User: The target is a cupredoxin domain-containing protein from Microvirga: MRTFTGRLTACLLATGIGGPTMAQTVSPGPSGAVTPVEIAAETINGDLRCRPPRARLPAEERLELRVVNSSERPVAFAAPKFFNASQIVESGGFTWDIAQDRFVVAPRSTVWVRLQSPVPGEYYYSCFEQGQIPTDSTSGFLIVVPAAR

The starting binder is an antibody Fv: VH: DVQLQESGPSLVKPSQTLSLTCSVTGDSITYGVWSWIRKFPGNRLEYMGYVFFDGITNYNPSLKSRISITRDTSKNQYYLDLNSVTTEDTATYYCANISKGYWGQGTLVTVSA VL: DIVLTQSPATLSVTPGNSVSLSCRASQSIRTRLHWYQQKSHESPRLLIKYASKLVSGIPSRFSGSGSGTDFTLSINSVETEDFGMYFCQQSRNLHLTFGGGTKLEIK

Structure prediction before any mutation:
């Protein structure tokens, strides 16, 4: 049972002075061009639900996908078409499956994937309790929106 | 409207392979989880296995190396192959998306010499 | 395997009366228990999902309750169309299993 640990910016001395909460070094987080996108798994009345059912994100752009598991159960996240069509830059808080298209998010943990998003389209995702079958409430789409430029 | 329709032989001889097709209309098999279930004489239901939206399969351990579930996403069909059948495999076979409550009408397959 | 034991095996009832059908799991399945009705020569019909959630289009005389290992399907004021087989099914793990069924028949 591993919690996601925040990463400090690695290129600075860990000069975390106990005064102000300003981070002196922070783990590599999103670059200034990275757009965060969040999928949340939560328990409502004993049932796992994943939101949003349609998550919009820009096409062909650097972004950070965050998967937040606020439940007491391990959650599998799978988006094979999306990940296979994306260029994965780095990730943290989990271990990829062999096909690099799904992973498990520990209970009460947040994980992240930095990637360049694919061409426009609708990309199915599921986030479901590990060891269970996905349902409509634990599935959705990553809606990759064309550039309007 | 989502419809599932089983097709295949109604009579199969022992030791042969039972092969069934599920044709799906109104929904794409690249979403969700698509399964095969059978009902034996005497009303016992048994899940046989399923294929996930990403092509990963899961099989009932009792059917182990005898079962294969495959799909053709261009035809929106998925398939059951059950090898080396015996009279114990006589049942009504259903294709289904259990989580959505979609079931085919079922097809009776009799295994007899 | 998670074994689901349904009782009674047969339940005779006069239309208009209420009944309760039991499903007991061999280990906790939390609320991952679903109820189906199957009439002769028909496909199973999903009535209740996740122990207590009535499926759209199913009459409100059907209800479900329970969690953990003990689950109940209730039919308030049974109608003649309700006779048939009732199955419970668990989805706690990937190896889905069904109960042996309860036959609801006219008394």
């Amino acid at each position: 049972m591993r919690t996601f640990t925040g990463r400090l910016t690695a290129c600075l001395l860990a000069t975390g002075i106990g005064g102000p909460t300003m981070a002196q070094t922070v783990s590599p987080g999103p670059s200034g061009a990275v757009t965060p996108v969040e999928i949340a798994a939560e328990t409502i009345n004993g049932d796992l639900r994943c939101r949003p059912p349609r998550a919009r994100l820009p096409a062909e752009e650097r972004l950070e996908l965050r998967v937040v598991n606020s439940s007491e159960r391990p959650v599998a996240f799978a988006a094979p078409k999306f990940f296979n069509a994306s260029q994965i830059v780095e990730s943290g808080g989990f271990t990829w499956d062999i096909a690099q298209d799904r992973f498990v998010v520990a209970p009460r943990s947040t994980v992240w994937v930095r990637l360049q998003s694919p061409v426009p389209g609708e990309y199915y995702y599921s986030c479901f309790e590990q060891g269970q079958i996905p349902t409509d409430s634990t599935s959705g789409f990553l809606i990759v929106v064309p550039a309007a430029r | 409207d989502v419809q599932l329709q089983e097709s295949g032989p109604s009579l199969v001889k022992p030791s042969q392979t039972l092969s069934l097709t599920c044709s799906v209309t109104g929904d794409s098999i690249t979403y969700g989880v698509w399964s095969w279930i059978r009902k034996f004489p005497g009303n016992r239901l048994e899940y046989m296995g399923y294929v996930f939206f990403d092509g990963i399969t899961n099989y009932n351990p009792s059917l182990k190396s005898r079962i294969s579930i495959t799909r053709d996403t261009s035809k929106n069909q998925y398939y059951l192959d059950l090898n080396s059948v015996t009279t114990e495999d006589t049942a009504t076979y259903y294709c289904a998306n259990i989580s959505k409550g979609y079931w085919g009408q079922g097809t009776l397959v009799t295994v007899s010499a | 395997d998670i074994v689901l034991t349904q009782s009674p095996a047969t339940l005779s009832v006069t239309p208009g009366n209420s009944v309760s059908l039991s499903c007991r799991a061999s280990q906790s399945i939390r609320t991952r228990l679903h109820w189906y009705q199957q009439k002769s020569h028909e496909s199973p019909r999903l009535l209740i999902k996740y122990a207590s959630k009535l499926v759209s289009g199913i009459p409100s005389r059907f209800s479900g309750s329970g969690s953990g290992t003990d689950f109940t399907l209730s039919i308030n004021s049974v109608e003649t169309e309700d006779f048939g087989m009732y199955f419970c099914q668990q989805s706690r793990n990937l190896h889905l299993t069904f109960g042996g069924g309860t036959k609801l028949e006219i008394k």

Where do they meet?

Advisor: Binder residues carry HC or LC, for heavy or light chain, and are numbered sequentially along each; unlabelled residues are the target's. The heavy chain covers Ala78, Pro80, Arg102, Tyr124, Ser126, Phe128 and Phe141. The light chain reaches Asp47, Arg73 and Glu129, and both chains meet the loop from Gly131 to Asp136. All structures and outcomes here are predictions, with no measurements behind them.

User: Is valine in place of HC Ile56 predicted to weaken the interaction?

Advisor: No, the modelled interaction tightens. Both side chains only graze Arg102, while LC Leu94 gains contact with Ile133. Why the shorter residue helps is unclear. This mutant becomes the working design.

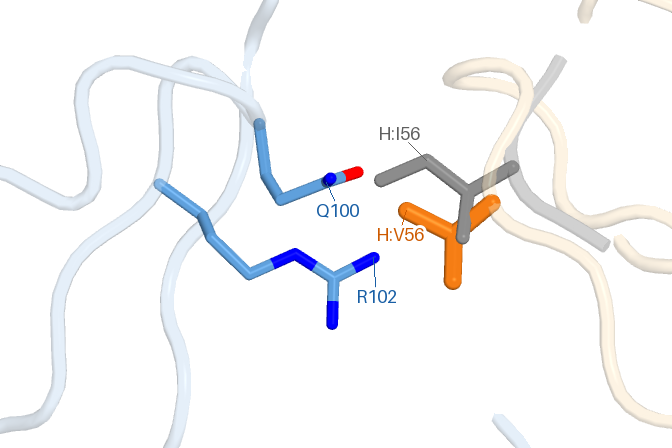
Valine in place of HC Ile56 near Gln100 and Arg102, with the old side chain gray, the new one orange and target residues blue. Each close-up shows one of several predicted models, with close polar atoms joined by dashes; the discussion ignores those that don't recur across predictions.

User: In the model, does isoleucine in place of HC Phe53 tighten or loosen the complex?

Advisor: It loosens it greatly. Phenylalanine rests against Ala78, Pro80, Tyr124 and Ser126, whereas the mutant cannot be placed reliably on the target. A branched side chain probably cannot cover that patch as a flat ring does.

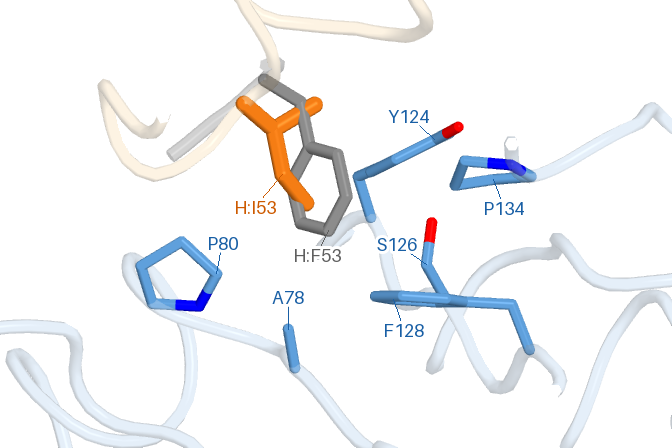
Isoleucine in place of HC Phe53, with Ala78, Pro80, Tyr124 and Ser126.

User: State how leucine in place of HC Phe53 alters the predicted interaction.

Advisor: It is sharply diminished, again with no dependable binding arrangement. Leucine is hydrophobic too, so the patch seems to need the ring's size and shape. HC Phe53 stays.

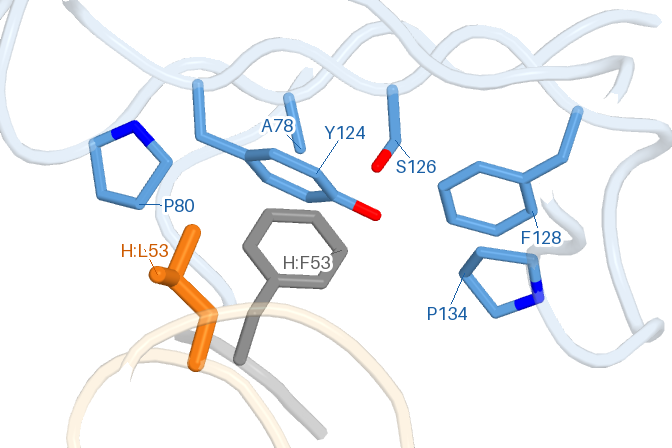
Leucine in place of HC Phe53, with Ala78, Pro80, Tyr124 and Ser126.

User: Does methionine in place of HC Asp54 strengthen predicted binding?

Advisor: No, it gets much weaker, and the pose becomes uncertain. Aspartate touches Pro80 and forms a salt bridge with Arg102. Neutral methionine cannot pair with that positive charge, which plausibly explains the loss.

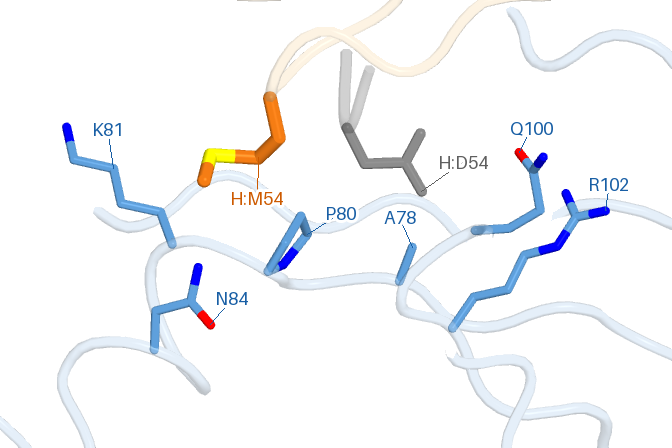
Methionine in place of HC Asp54, with Pro80, Lys81 and Arg102.

User: Will the target be bound less tightly with aspartate in place of HC Phe52?

Advisor: No, more tightly, by prediction. The ring's packing against Phe128, Ile133 and Pro134 gives way to a salt bridge with Arg102, and HC Ser99 now touches Thr135. A second carboxylate beside that arginine appears to be worth more than the ring. The working design takes on HC Asp52.

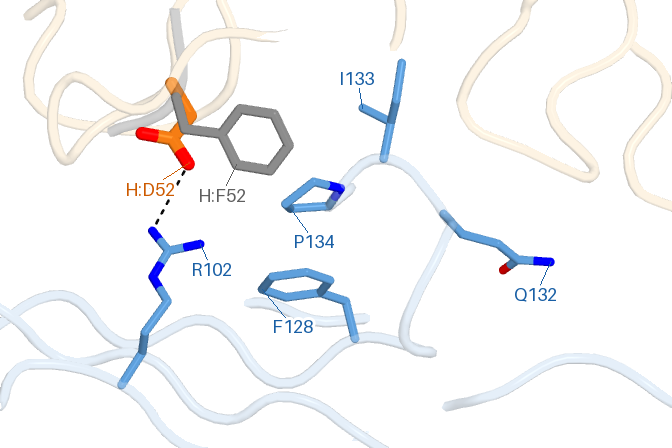
Aspartate in place of HC Phe52, with Arg102, Phe128, Ile133 and Pro134.

User: Does lysine in place of LC Ser91 weaken the modelled interaction?

Advisor: Yes, severely. Serine just brushes Gln132, and with lysine no trustworthy pose emerges. The extra length or positive charge may be hard to accommodate beside this target loop.

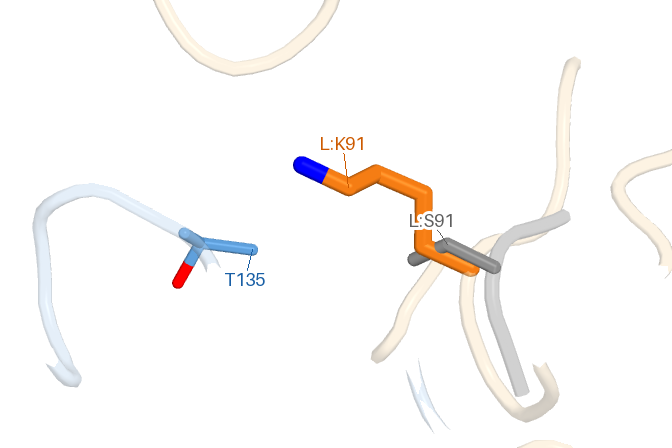
Lysine in place of LC Ser91, overlaid on the earlier design's pose near Thr135.

User: Does alanine in place of HC Ser99 tighten or loosen the computed complex?

Advisor: Neither; it is about the same. Both residues lie against Thr135, so the serine hydroxyl seems to contribute little. The working design keeps serine.

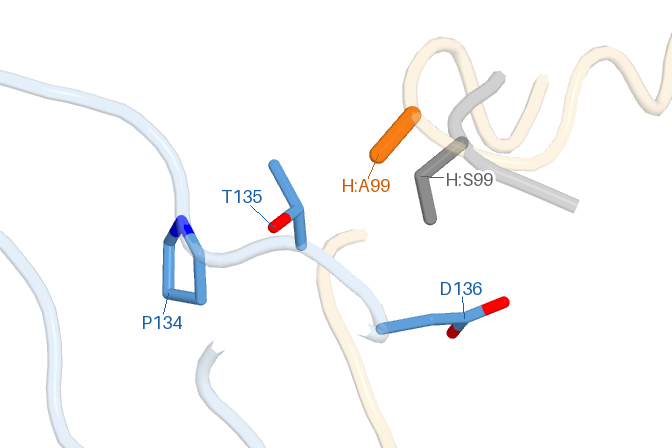
Alanine in place of HC Ser99, with Pro134, Thr135 and Asp136.

User: How does aspartate in place of LC Ser91 alter the predicted interaction?

Advisor: It is enhanced. Serine's faint touch on Gln132 becomes packing against Ile133, which LC Leu96 stops contacting. Given the lysine result, a short acidic residue seems to fit better than a long basic one, although no salt bridge with the target accounts for it. LC Asp91 is carried forward.

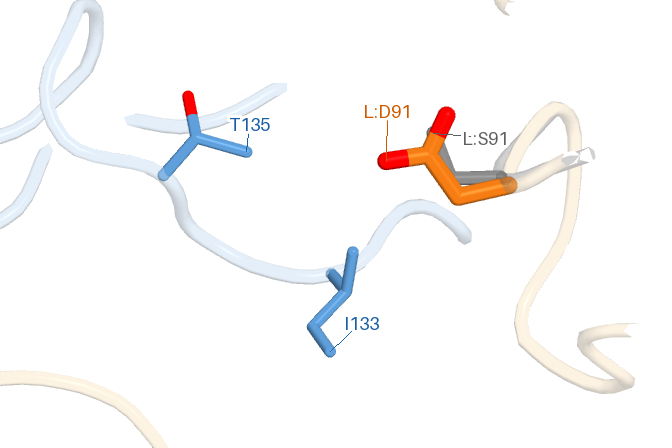
Aspartate in place of LC Ser91, with Ile133 and Thr135.

User: Is serine in place of LC Thr31 expected to strengthen binding?

Advisor: No, predicted binding stays about the same. Threonine hardly reaches Asp47 and serine makes no lasting contact, so little is at stake. Threonine remains.

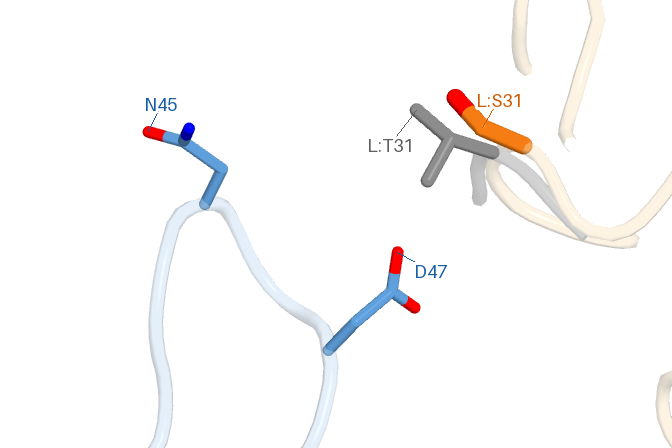
Serine in place of LC Thr31, with Asn45 and Asp47.

User: Will the target be held less tightly with tyrosine in place of HC Phe53, glutamine in place of LC Arg30 and valine in place of LC Lys53?

Advisor: Yes, far less tightly in the prediction, with no reliable pose. Tyrosine adds a hydroxyl to the ring that sits against Ala78, Pro80, Tyr124 and Ser126. Glutamine removes a like-charge approach to Arg73 but also forfeits a salt bridge with Glu129. LC Lys53 has no stable contact to lose at this stage. The hydroxyl or the missing salt bridge could be responsible, but the three effects cannot be separated, and none of the substitutions is kept.

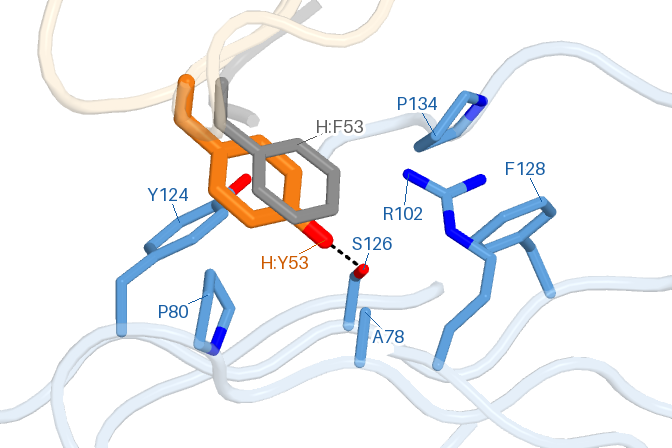
Tyrosine in place of HC Phe53, with Ala78, Pro80, Tyr124 and Ser126.

User: Do threonine in place of HC Ser99, arginine in place of HC Lys100 and lysine in place of LC Arg92 together weaken the modelled interaction?

Advisor: No, it tightens. Threonine keeps serine's contact with Thr135 and adds Ile133. Arginine forms a salt bridge with Asp136, which HC Lys100 only touches in the working design. LC Lys92 preserves the backbone hydrogen bond to Gln132. Elsewhere, HC Asp54 meets Asp101 and nears the similarly charged Asp97. The added packing and charge pairing may both help, but no single substitution can take the credit. All three join the working design.

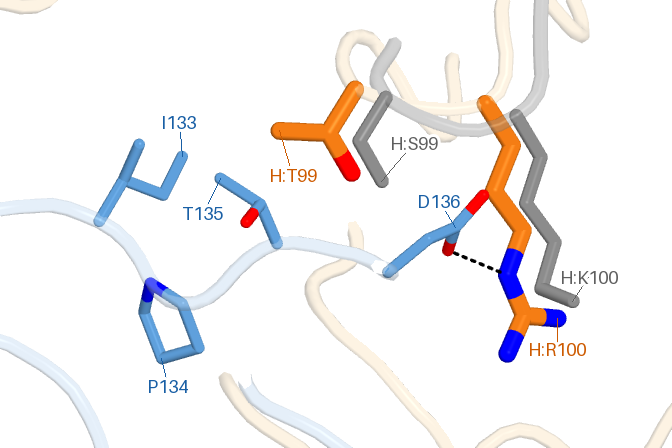
Threonine in place of HC Ser99 and arginine in place of HC Lys100, with Ile133, Thr135 and Asp136.

User: On this background, does serine in place of LC Thr31 tighten or loosen the modelled complex?

Advisor: Neither, to any clear degree. Threonine now hydrogen-bonds to Asp47, and serine loses that bond. Meanwhile LC Arg30 settles against Arg73, and HC Asp54 withdraws from Asp97 and Asp101. The bond may be minor or offset by these shifts. Threonine stays.

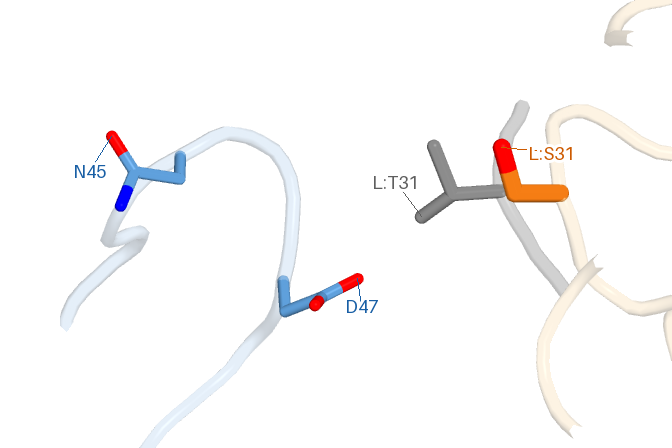
Serine in place of LC Thr31 on the updated design, with Asn45 and Asp47.

User: State how phenylalanine in place of HC Tyr31 alters the computed interaction.

Advisor: It is diminished. Either ring lies against Tyr124 and Phe141, and HC Asp54 moves away from Asp97. The tyrosine hydroxyl evidently matters, though the contacts do not show why. Tyrosine is retained.

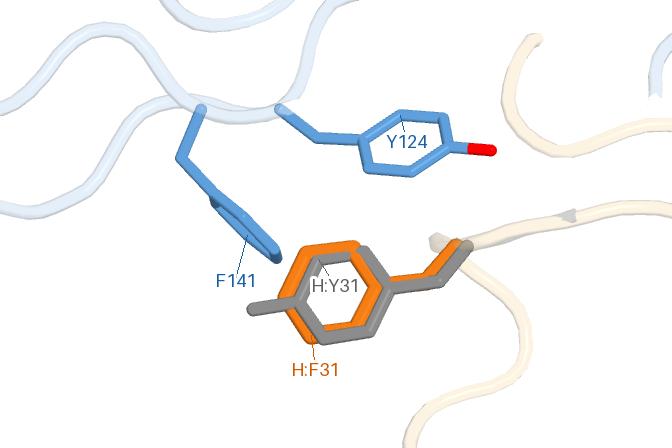
Phenylalanine in place of HC Tyr31, with Tyr124 and Phe141.

User: Does proline in place of LC His95 strengthen predicted binding?

Advisor: No, it stays about level. Neither residue contacts the target consistently. LC Leu96 regains Ile133, while LC Leu94 loses its packing on Gly131, LC Lys53 a salt bridge with Asp47, and HC Asp54 its contact with Asp101. These shifts have little net effect, and histidine stays.

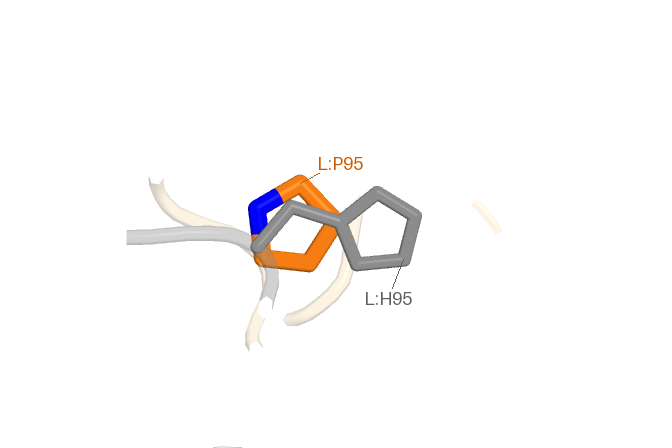
Proline in place of LC His95, with no target residue near enough to be drawn.

User: Which design is best overall, and what does this target want?

Advisor: The best carries HC Asp52, Val56, Thr99 and Arg100 with LC Asp91 and Lys92: VH: DVQLQESGPSLVKPSQTLSLTCSVTGDSITYGVWSWIRKFPGNRLEYMGYVDFDGVTNYNPSLKSRISITRDTSKNQYYLDLNSVTTEDTATYYCANITRGYWGQGTLVTVSA VL: DIVLTQSPATLSVTPGNSVSLSCRASQSIRTRLHWYQQKSHESPRLLIKYASKLVSGIPSRFSGSGSGTDFTLSINSVETEDFGMYFCQQDKNLHLTFGGGTKLEIK

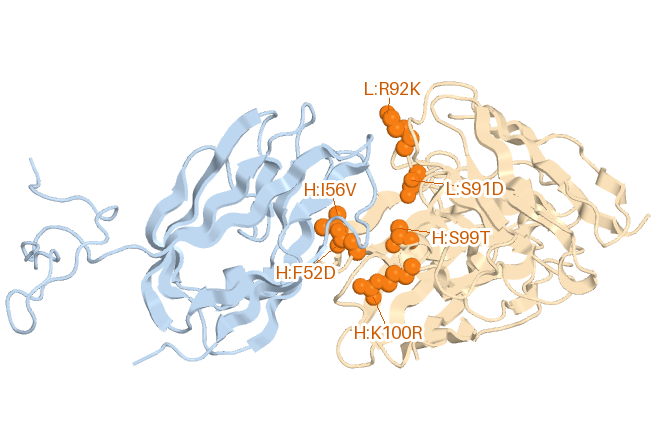
The final complex, with the target pale blue, the binder pale orange and side chains that differ from the start as orange spheres.

It is predicted to bind far better than the starting design, with moderate confidence in the interface.

The predictions favor phenylalanine at HC 53 against Ala78, Pro80, Tyr124 and Ser126, and tyrosine at HC 31 against Tyr124 and Phe141. They favor aspartates at HC 52 and 54 around Arg102, with valine nearby at HC 56. Along the Gly131 to Asp136 loop, they favor aspartate at LC 91 and, as a set, threonine at HC 99, arginine at HC 100 and lysine at LC 92. LC 31 and 95 tolerate the replacements tried. They count against aliphatic residues at HC 53, methionine at HC 54, lysine at LC 91, removing the HC Tyr31 hydroxyl, and combining HC Tyr53 with LC Gln30 and LC Val53.